# Side-chain chemistry of a minibinder against a TrmB domain

A surface crowded with arginine and lysine poses a particular problem for a binder. These side chains end in positive charges that need water or a polar partner, yet their long stems can pack like hydrocarbons. The site considered here, on a TrmB N-terminal domain-containing transcription regulator from Euryarchaeota, spreads such residues over helices, strands and loops, with aromatic rings among them.

Target sequence: MENIPTIKSSTEIKKILRCAFDLTDLEVSITLMLPPEGMRVKEIQNILKKDRTTIQKSLKILVDKGLIFRESKCCVQGKRGRYFVYKSLEREEIRKKVLASIDNWYEGLQEAVKSL

Starting minibinder: SYLARTLARVERQLERLTDRAQAAGGRASAADKREVKRFLLSNGLTSREADEAVEEFVSVVEDNPGGSPEFRKAKWEFVDFALDAVARKVLSQ

Modelled complex:
Amino acid sequence: MENIPTIKSSTEIKKILRCAFDLTDLEVSITLMLPPEGMRVKEIQNILKKDRTTIQKSLKILVDKGLIFRESKCCVQGKRGRYFVYKSLEREEIRKKVLASIDNWYEGLQEAVKSL
Amino acid sequence: SYLARTLARVERQLERLTDRAQAAGGRASAADKREVKRFLLSNGLTSREADEAVEEFVSVVEDNPGGSPEFRKAKWEFVDFALDAVARKVLSQ
């Protein structure tokens, strides 16, 4: 009963997330770092040390794939002003999307094997 | 890249228009508002998006003392808002 491989580390979990969503390392990093209150592009840039165009391209891909979303905010500290933050889905929602992707992949494998 | 050049151009123009309005007495004239809106429309924003940005432009110019840290921060936030909107439009093409 020791023939089944065991997922052993957070590195393996990041690989699964990359494969499930077809993401780059940068895109995975952004998805996992976004807090519940969200981040502005400038904050993401400062943490990851990447230029704005690189971050904006990654954010666009993540939004299109439904892993993060942009939110408009206003009236910060009693001052008028609008800005955008990016938020990731809650972990439970990401988990559900990963499991659905795995289920679909598993079903495809079953059909391929049956066609032998 | 086209995105980098576009964002640099938008940033420069919006900073110029905002600084000009502040220097001219800290009021956003009707001509200033039309120029900002026309520029943003030309960079792909919808009329609704451009109107929202013009409201932010007015707030920056009229609600903050010229040359103050508050003005510089508000201008930065307005420009950041506009750049995000433009980047989204460019990347959707």

All structures and binding outcomes here are computed, and none has been tested by experiment. Each mutant is made from the working design, the best so far, and compared with it. Mutations are always in the binder, which starts out meeting the target mainly through helices 3 and 4.

## The acidic face of helices 3 and 4

E52->L leaves predicted binding about where it was. The binder's glutamate, on helix 3, forms a salt bridge with R82 on a target strand, and leucine packs against that same arginine. Packing may make up for the lost charge pair, especially as binder E55 and E56 also pair with target R82 in the starting design. The mutation is not kept.

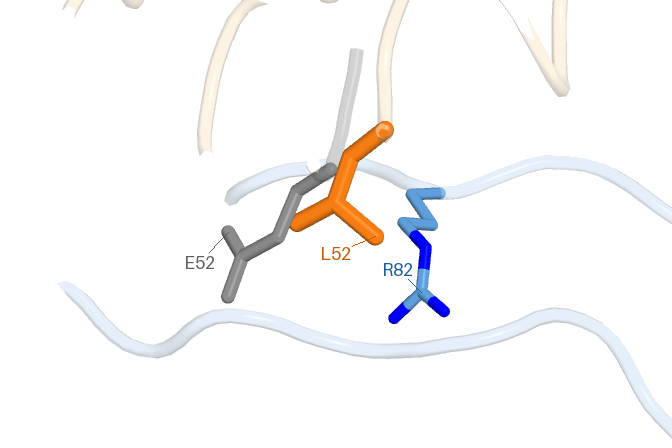
E52->L beside target R82, with the old side chain in gray, the new one in orange and target residues in blue. Here and below, any dashes link polar atoms that lie close in one sampled model; the text goes by what most predictions agree on, which may be fewer bonds.

D80->E gives a poorer predicted binder. The aspartate on helix 4 makes a salt bridge with target R52, while the glutamate mutant cannot be placed with confidence. Since the charge is unchanged, the extra methylene is the likely problem, perhaps carrying the carboxylate past its best position.

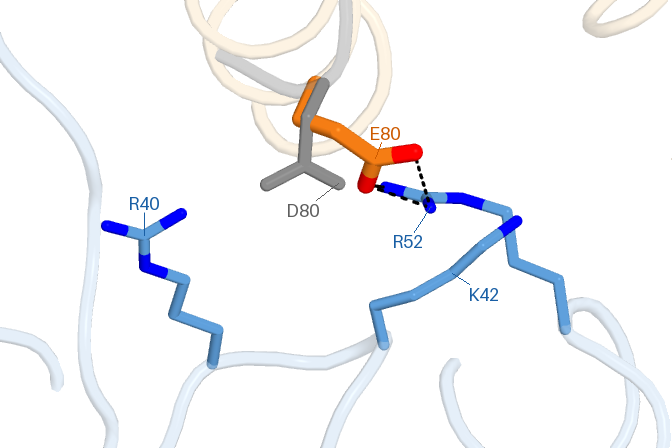
D80->E with target R40, K42 and R52.

With D84->S, the design is a far poorer predicted binder. Binder D84 forms a salt bridge with target R70, lies against target F84 and Y86, and hydrogen-bonds to that tyrosine. The mutant has no reliable model, but a short, neutral serine would be unlikely to replace this combination of charge pairing and packing.

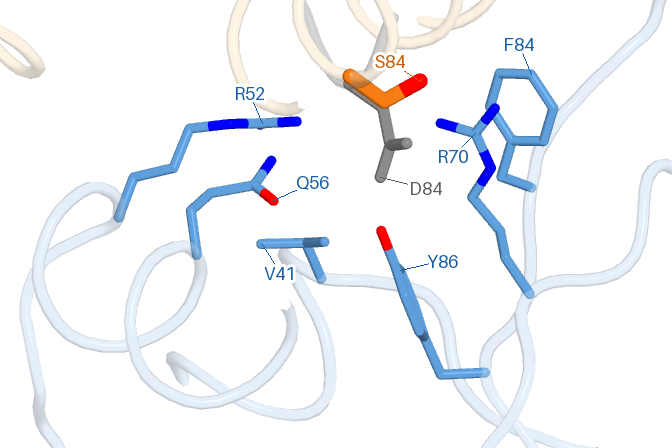
D84->S laid onto the working design's pose, with target R70, F84, Y86 and nearby residues.

K73->L also makes a far poorer predicted binder. The lysine, on helix 4, only grazes target K79, and the mutant's placement is uncertain. So marginal a contact does not explain so large a loss.

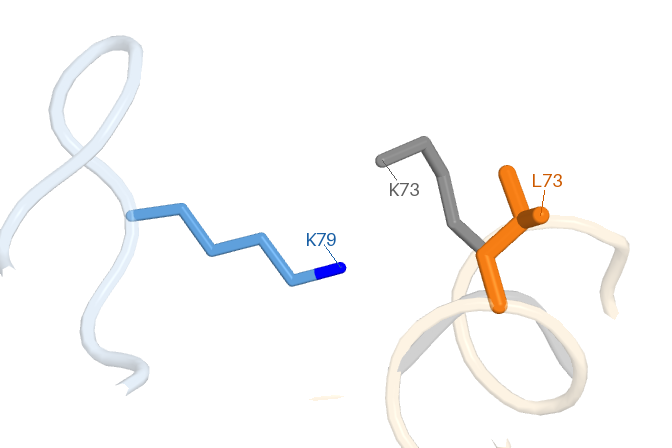
K73->L superimposed on the working design's pose, beside target K79.

The D84->Q mutant is a much poorer predicted binder. Glutamine can still form hydrogen bonds, but it is longer than aspartate and has no charge to offer target R70. No dependable pose emerges. Taken with serine, this suggests that polarity alone is not enough next to target R70 and Y86.

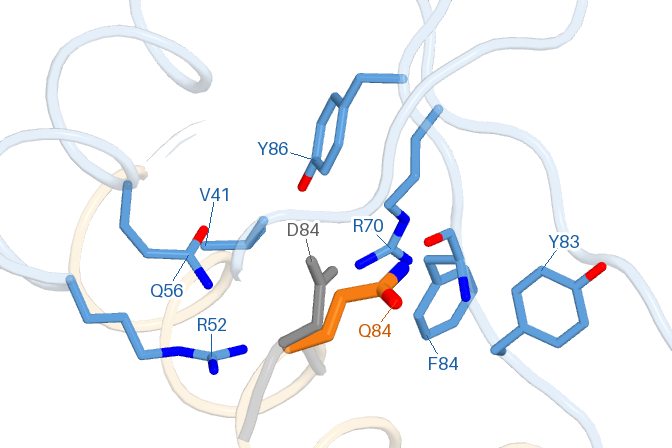
D84->Q laid onto the working design's pose, among target residues including R70, F84 and Y86.

S59->Y yields a poorer predicted binder. The serine on helix 3 is only just in reach of R80 in a target loop. A tyrosine ring may be too bulky at this edge, although the modelled complex is too uncertain to show a cause.

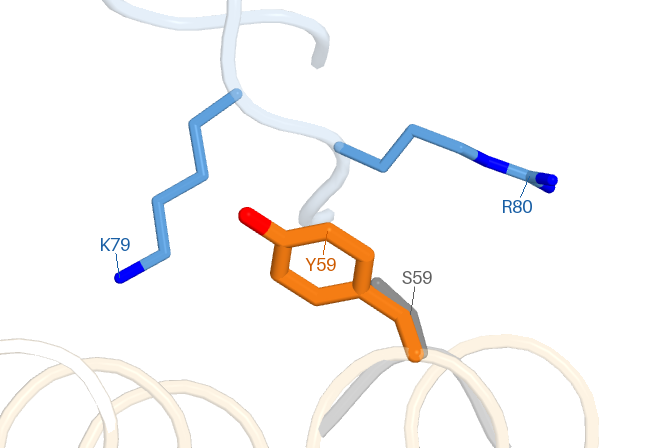
S59->Y overlaid on the working design's pose, near target K79 and R80.

A poorer predicted binder also results from E52->W. The mutation removes a salt bridge to target R82, and the indole's contacts cannot be assigned reliably. Leucine gives up the same charge without penalty, so the size or shape of tryptophan is the more plausible cause.

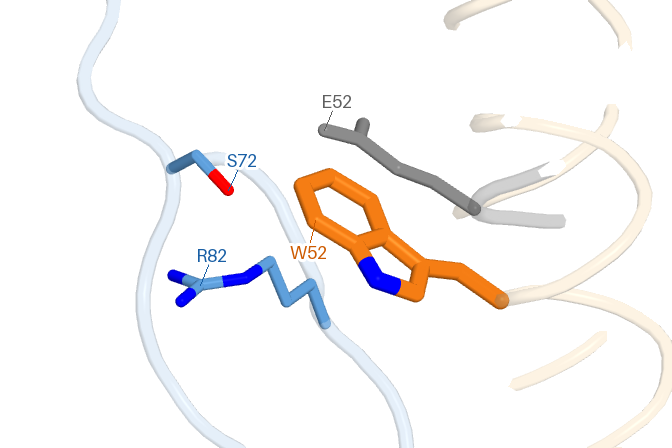
E52->W with target S72 and R82.

L83->H is a poorer predicted binder than the working design. The leucine on helix 4 rests against target R52, and the histidine mutant has no well-defined pose. An aliphatic side chain may suit the arginine's hydrocarbon stem better than a rigid, polar imidazole does.

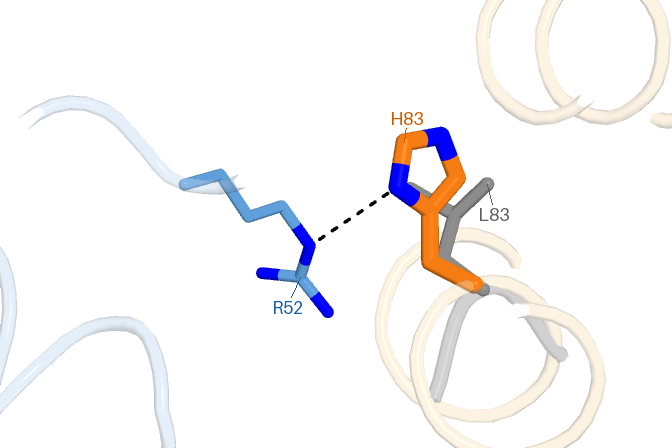
L83->H next to target R52.

E52->D makes neither a better nor a poorer predicted binder. Aspartate preserves the salt bridge with target R82 and also packs against it, so the length of the acid seems to matter little here. The starting sequence remains the working design.

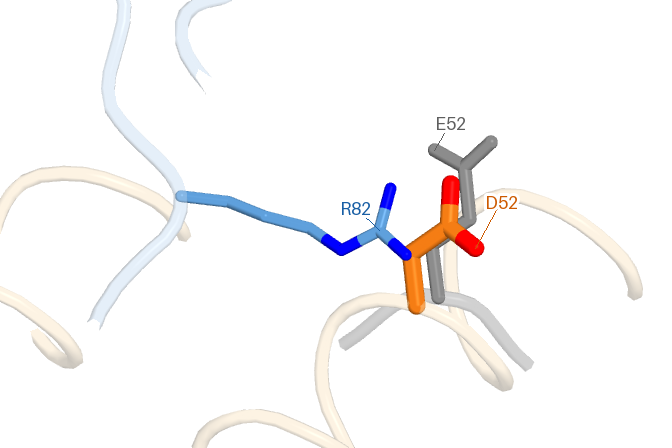
E52->D next to target R82.

D80->Y produces a far poorer predicted binder. It replaces the carboxylate that pairs with target R52 with a large neutral ring, and the complex can no longer be modelled with confidence. The loss is greater than with glutamate, which suggests that both charge and compactness count at binder position 80.

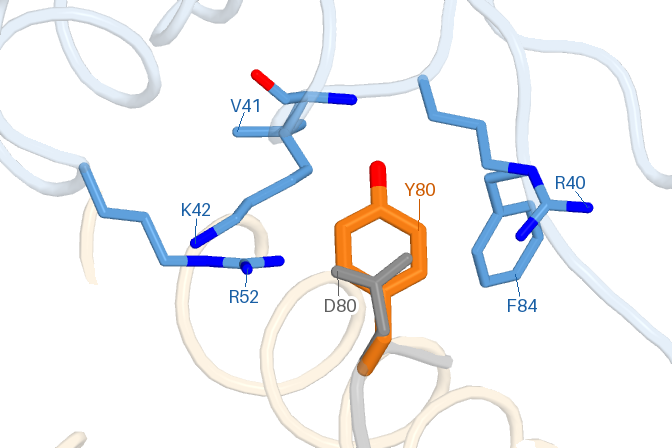
D80->Y laid onto the working design's pose, with target R40, V41, K42, R52 and F84.

## The target strand from R82 to F84

F81->Y gives a better predicted binder. The phenylalanine on helix 4 lies against target R82 and F84. Tyrosine holds on to both and reaches target Y83 as well, while binder D80 gains contact with target K42. The hydroxyl probably extends the ring's coverage of the strand while preserving its aromatic packing. This mutant becomes the working design.

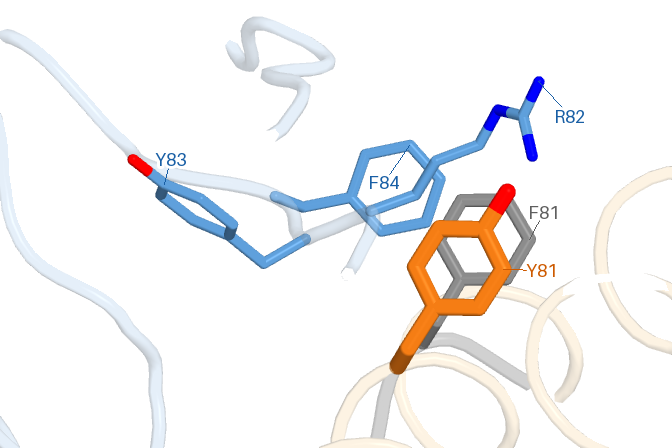
F81->Y against target R82, Y83 and F84.

E52->L, now made alongside binder Y81, is a better predicted binder. In this background the glutamate packs against target R82 without forming a salt bridge, and leucine packs there too. A nonpolar side chain may fill that role more cheaply than an unpaired acid, which could explain why the same mutation made no difference earlier. The gain comes even though binder L7 loses contact with target R52, and binder D80 with target K42. The working design now carries E52->L/F81->Y.

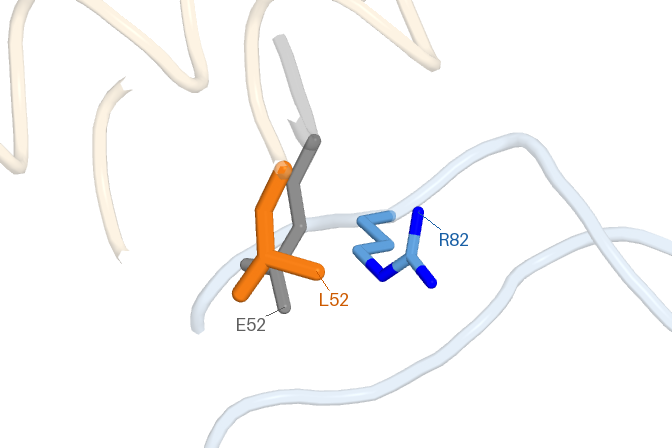
E52->L in the Y81 binder, beside target R82.

## The end of helix 4 and the target loop at G81

L91->Y makes the design a poorer predicted binder. Near the end of helix 4, the leucine sits against Q56, K57 and K60 of a target helix. Tyrosine retains the lysines but loses the glutamine. Binder A4 gains contact with target T53, and a backbone hydrogen bond appears between binder D84 and target R70, but these apparently do not compensate.

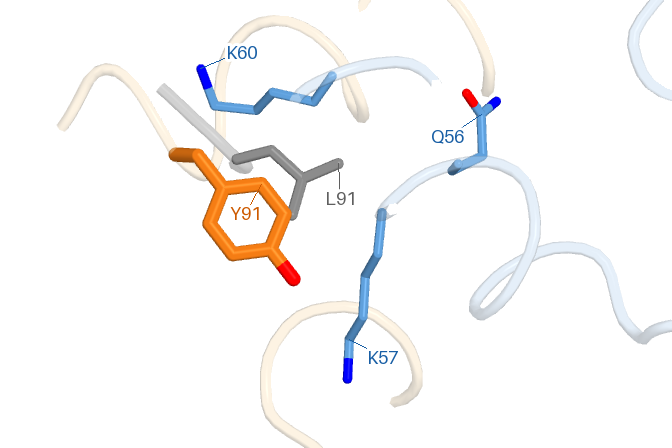
L91->Y with target Q56, K57 and K60.

Predicted binding is essentially unchanged by E56->D. The binder's glutamate hydrogen-bonds to the backbone of target G81 and R82, packs against both, and forms a salt bridge with the arginine. Aspartate keeps that salt bridge, the hydrogen bond to the arginine's backbone and the packing on the glycine, which seems to be sufficient. The working design retains E56.

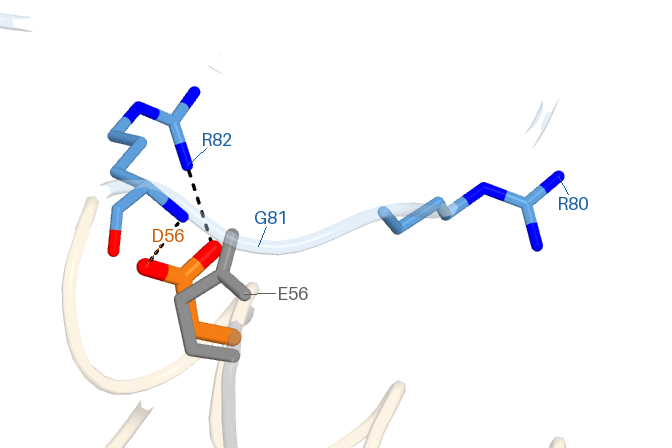
E56->D with target R80, G81 and R82.

The L91->F mutant is a poorer predicted binder. Phenylalanine touches target Q56, K57 and K60 just as leucine does, but binder A87 loses its contact with target Q56. Farther off, binder E77 and D80 gain packing against target R40 and K42, respectively. Both rings tried at position 91 cost a contact with target Q56, hinting that branched leucine lets the two helices fit together better.

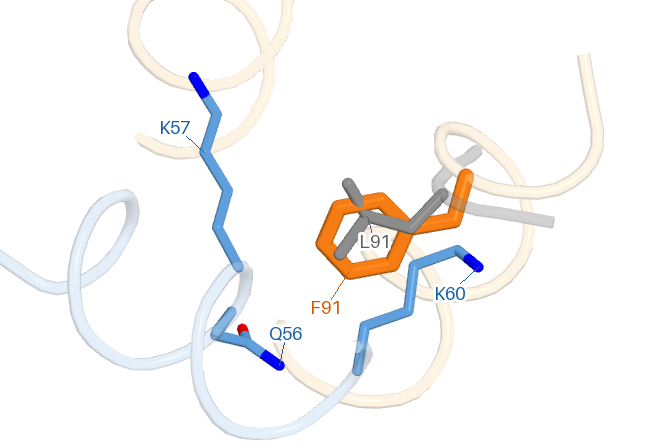
L91->F against target Q56, K57 and K60.

## The patch around target R70

D84->L results in a far poorer predicted binder. Leucine could in principle pack against target F84 and Y86, but it can supply neither the salt bridge to target R70 nor the hydrogen bond to the tyrosine. As with serine and glutamine, the pose is unresolved. The missing carboxylate is the likeliest common cause.

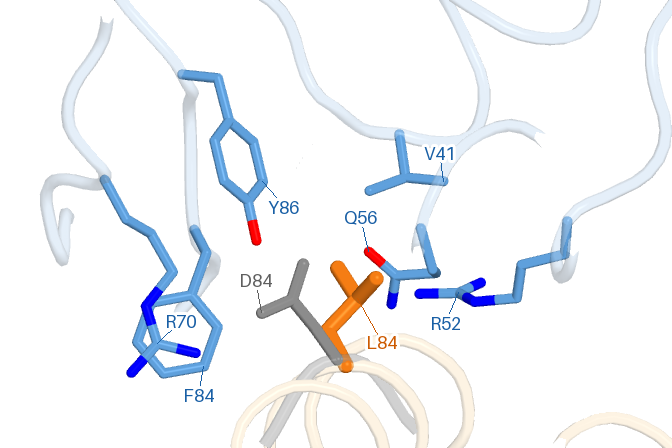
D84->L superimposed on the working design's pose, with target R70, F84, Y86 and their neighbours.

R88->W makes a far better predicted binder. The binder's arginine packs against target R70, bringing two positive charges close together. Tryptophan keeps that packing and extends it to K60 and V63 on the target helix. Relief of repulsion and the indole's broad surface, which suits both aliphatic and cationic neighbours, probably each contribute, though this mutant cannot separate them. The mutation joins the working design.

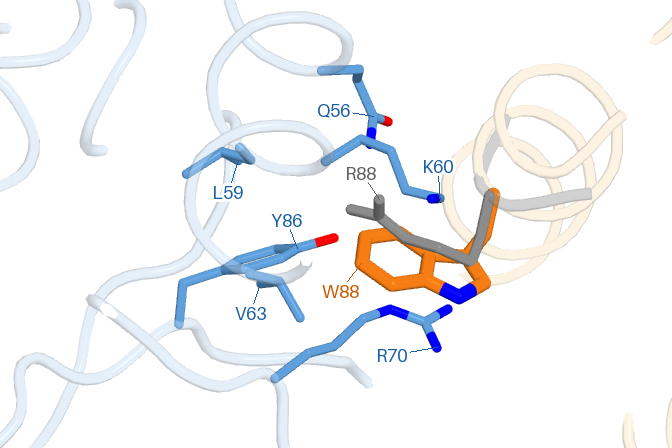
R88->W among target Q56, L59, K60, V63, R70 and Y86.

## Helix 1 and target T53

A4->T gives a comparable predicted binder. Alanine only brushes target T53, whereas threonine hydrogen-bonds to it. Binder L7, D80 and W88 gain packing against target R52, K42 and Y86, respectively, while binder E55 loses a salt bridge with target R80. These changes may cancel, and a hydrogen bond at an interface edge often just replaces one to water. Alanine stays.

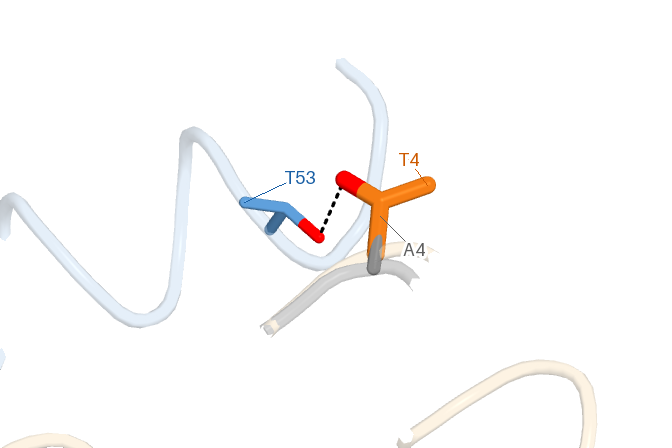
A4->T beside target T53.

A4->Q likewise has little effect on predicted binding. Glutamine makes as little contact with target T53 as alanine does, and the salt bridge between binder E55 and target R80 is again lost. Neither that bridge nor the side chain at position 4 appears decisive, and the mutation is not carried forward.

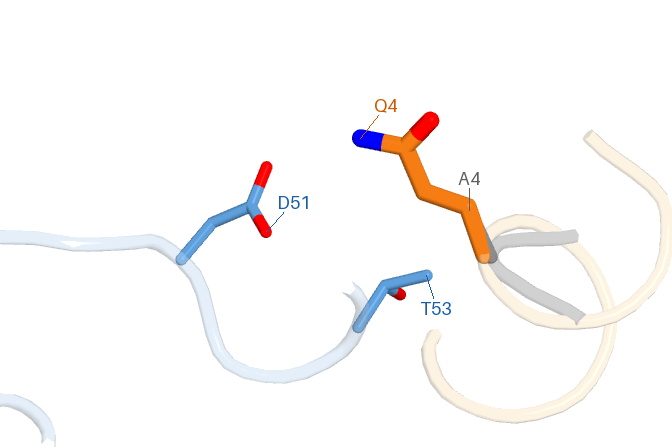
A4->Q with target D51 and T53.

## The interface as a whole

The best design of the series is E52->L/F81->Y/R88->W. It is a far better predicted binder than the start, and its interface is modelled with confidence.

Final sequence: SYLARTLARVERQLERLTDRAQAAGGRASAADKREVKRFLLSNGLTSREADLAVEEFVSVVEDNPGGSPEFRKAKWEFVDYALDAVAWKVLSQ

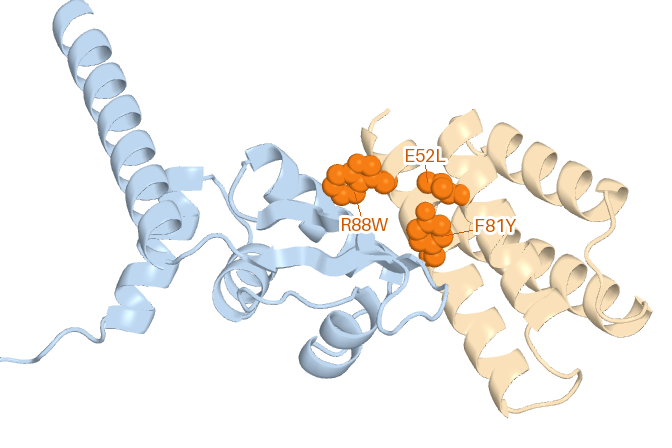
The final complex, with the target in pale blue, the binder in pale orange and the side chains of E52->L/F81->Y/R88->W as orange spheres.

The predictions favor an interface carried by helix 4, with short acids at two positions. Binder D84 pairs with target R70 and hydrogen-bonds to target Y86, and every replacement tried is far poorer. Binder D80 pairs with target R52, where even glutamate falls short. Nearby, binder W76 and E77 engage the target's R40 and K42 patch, though neither is varied here.

Around the acids, the favored side chains are matched in shape to their sites: tyrosine at binder position 81 along the target strand, tryptophan at 88 across target K60, V63 and R70, and leucines at 83 and 91 against the target's helical surface. On helix 3, binder E55 and an acid of either length at 56 meet the charge of target R82. With binder Y81 present, leucine is preferred at 52 to pack against that arginine.

The predictions argue against a positive charge at binder position 88, large rings at 52, 59, 80 or 91, and histidine at 83. They also disfavor leucine in place of binder K73, for reasons the contacts do not reveal. Overall, they favor a binder that places carboxylates where they can pair directly with this target's basic residues and covers the surrounding surface with well-fitting aliphatic and aromatic side chains.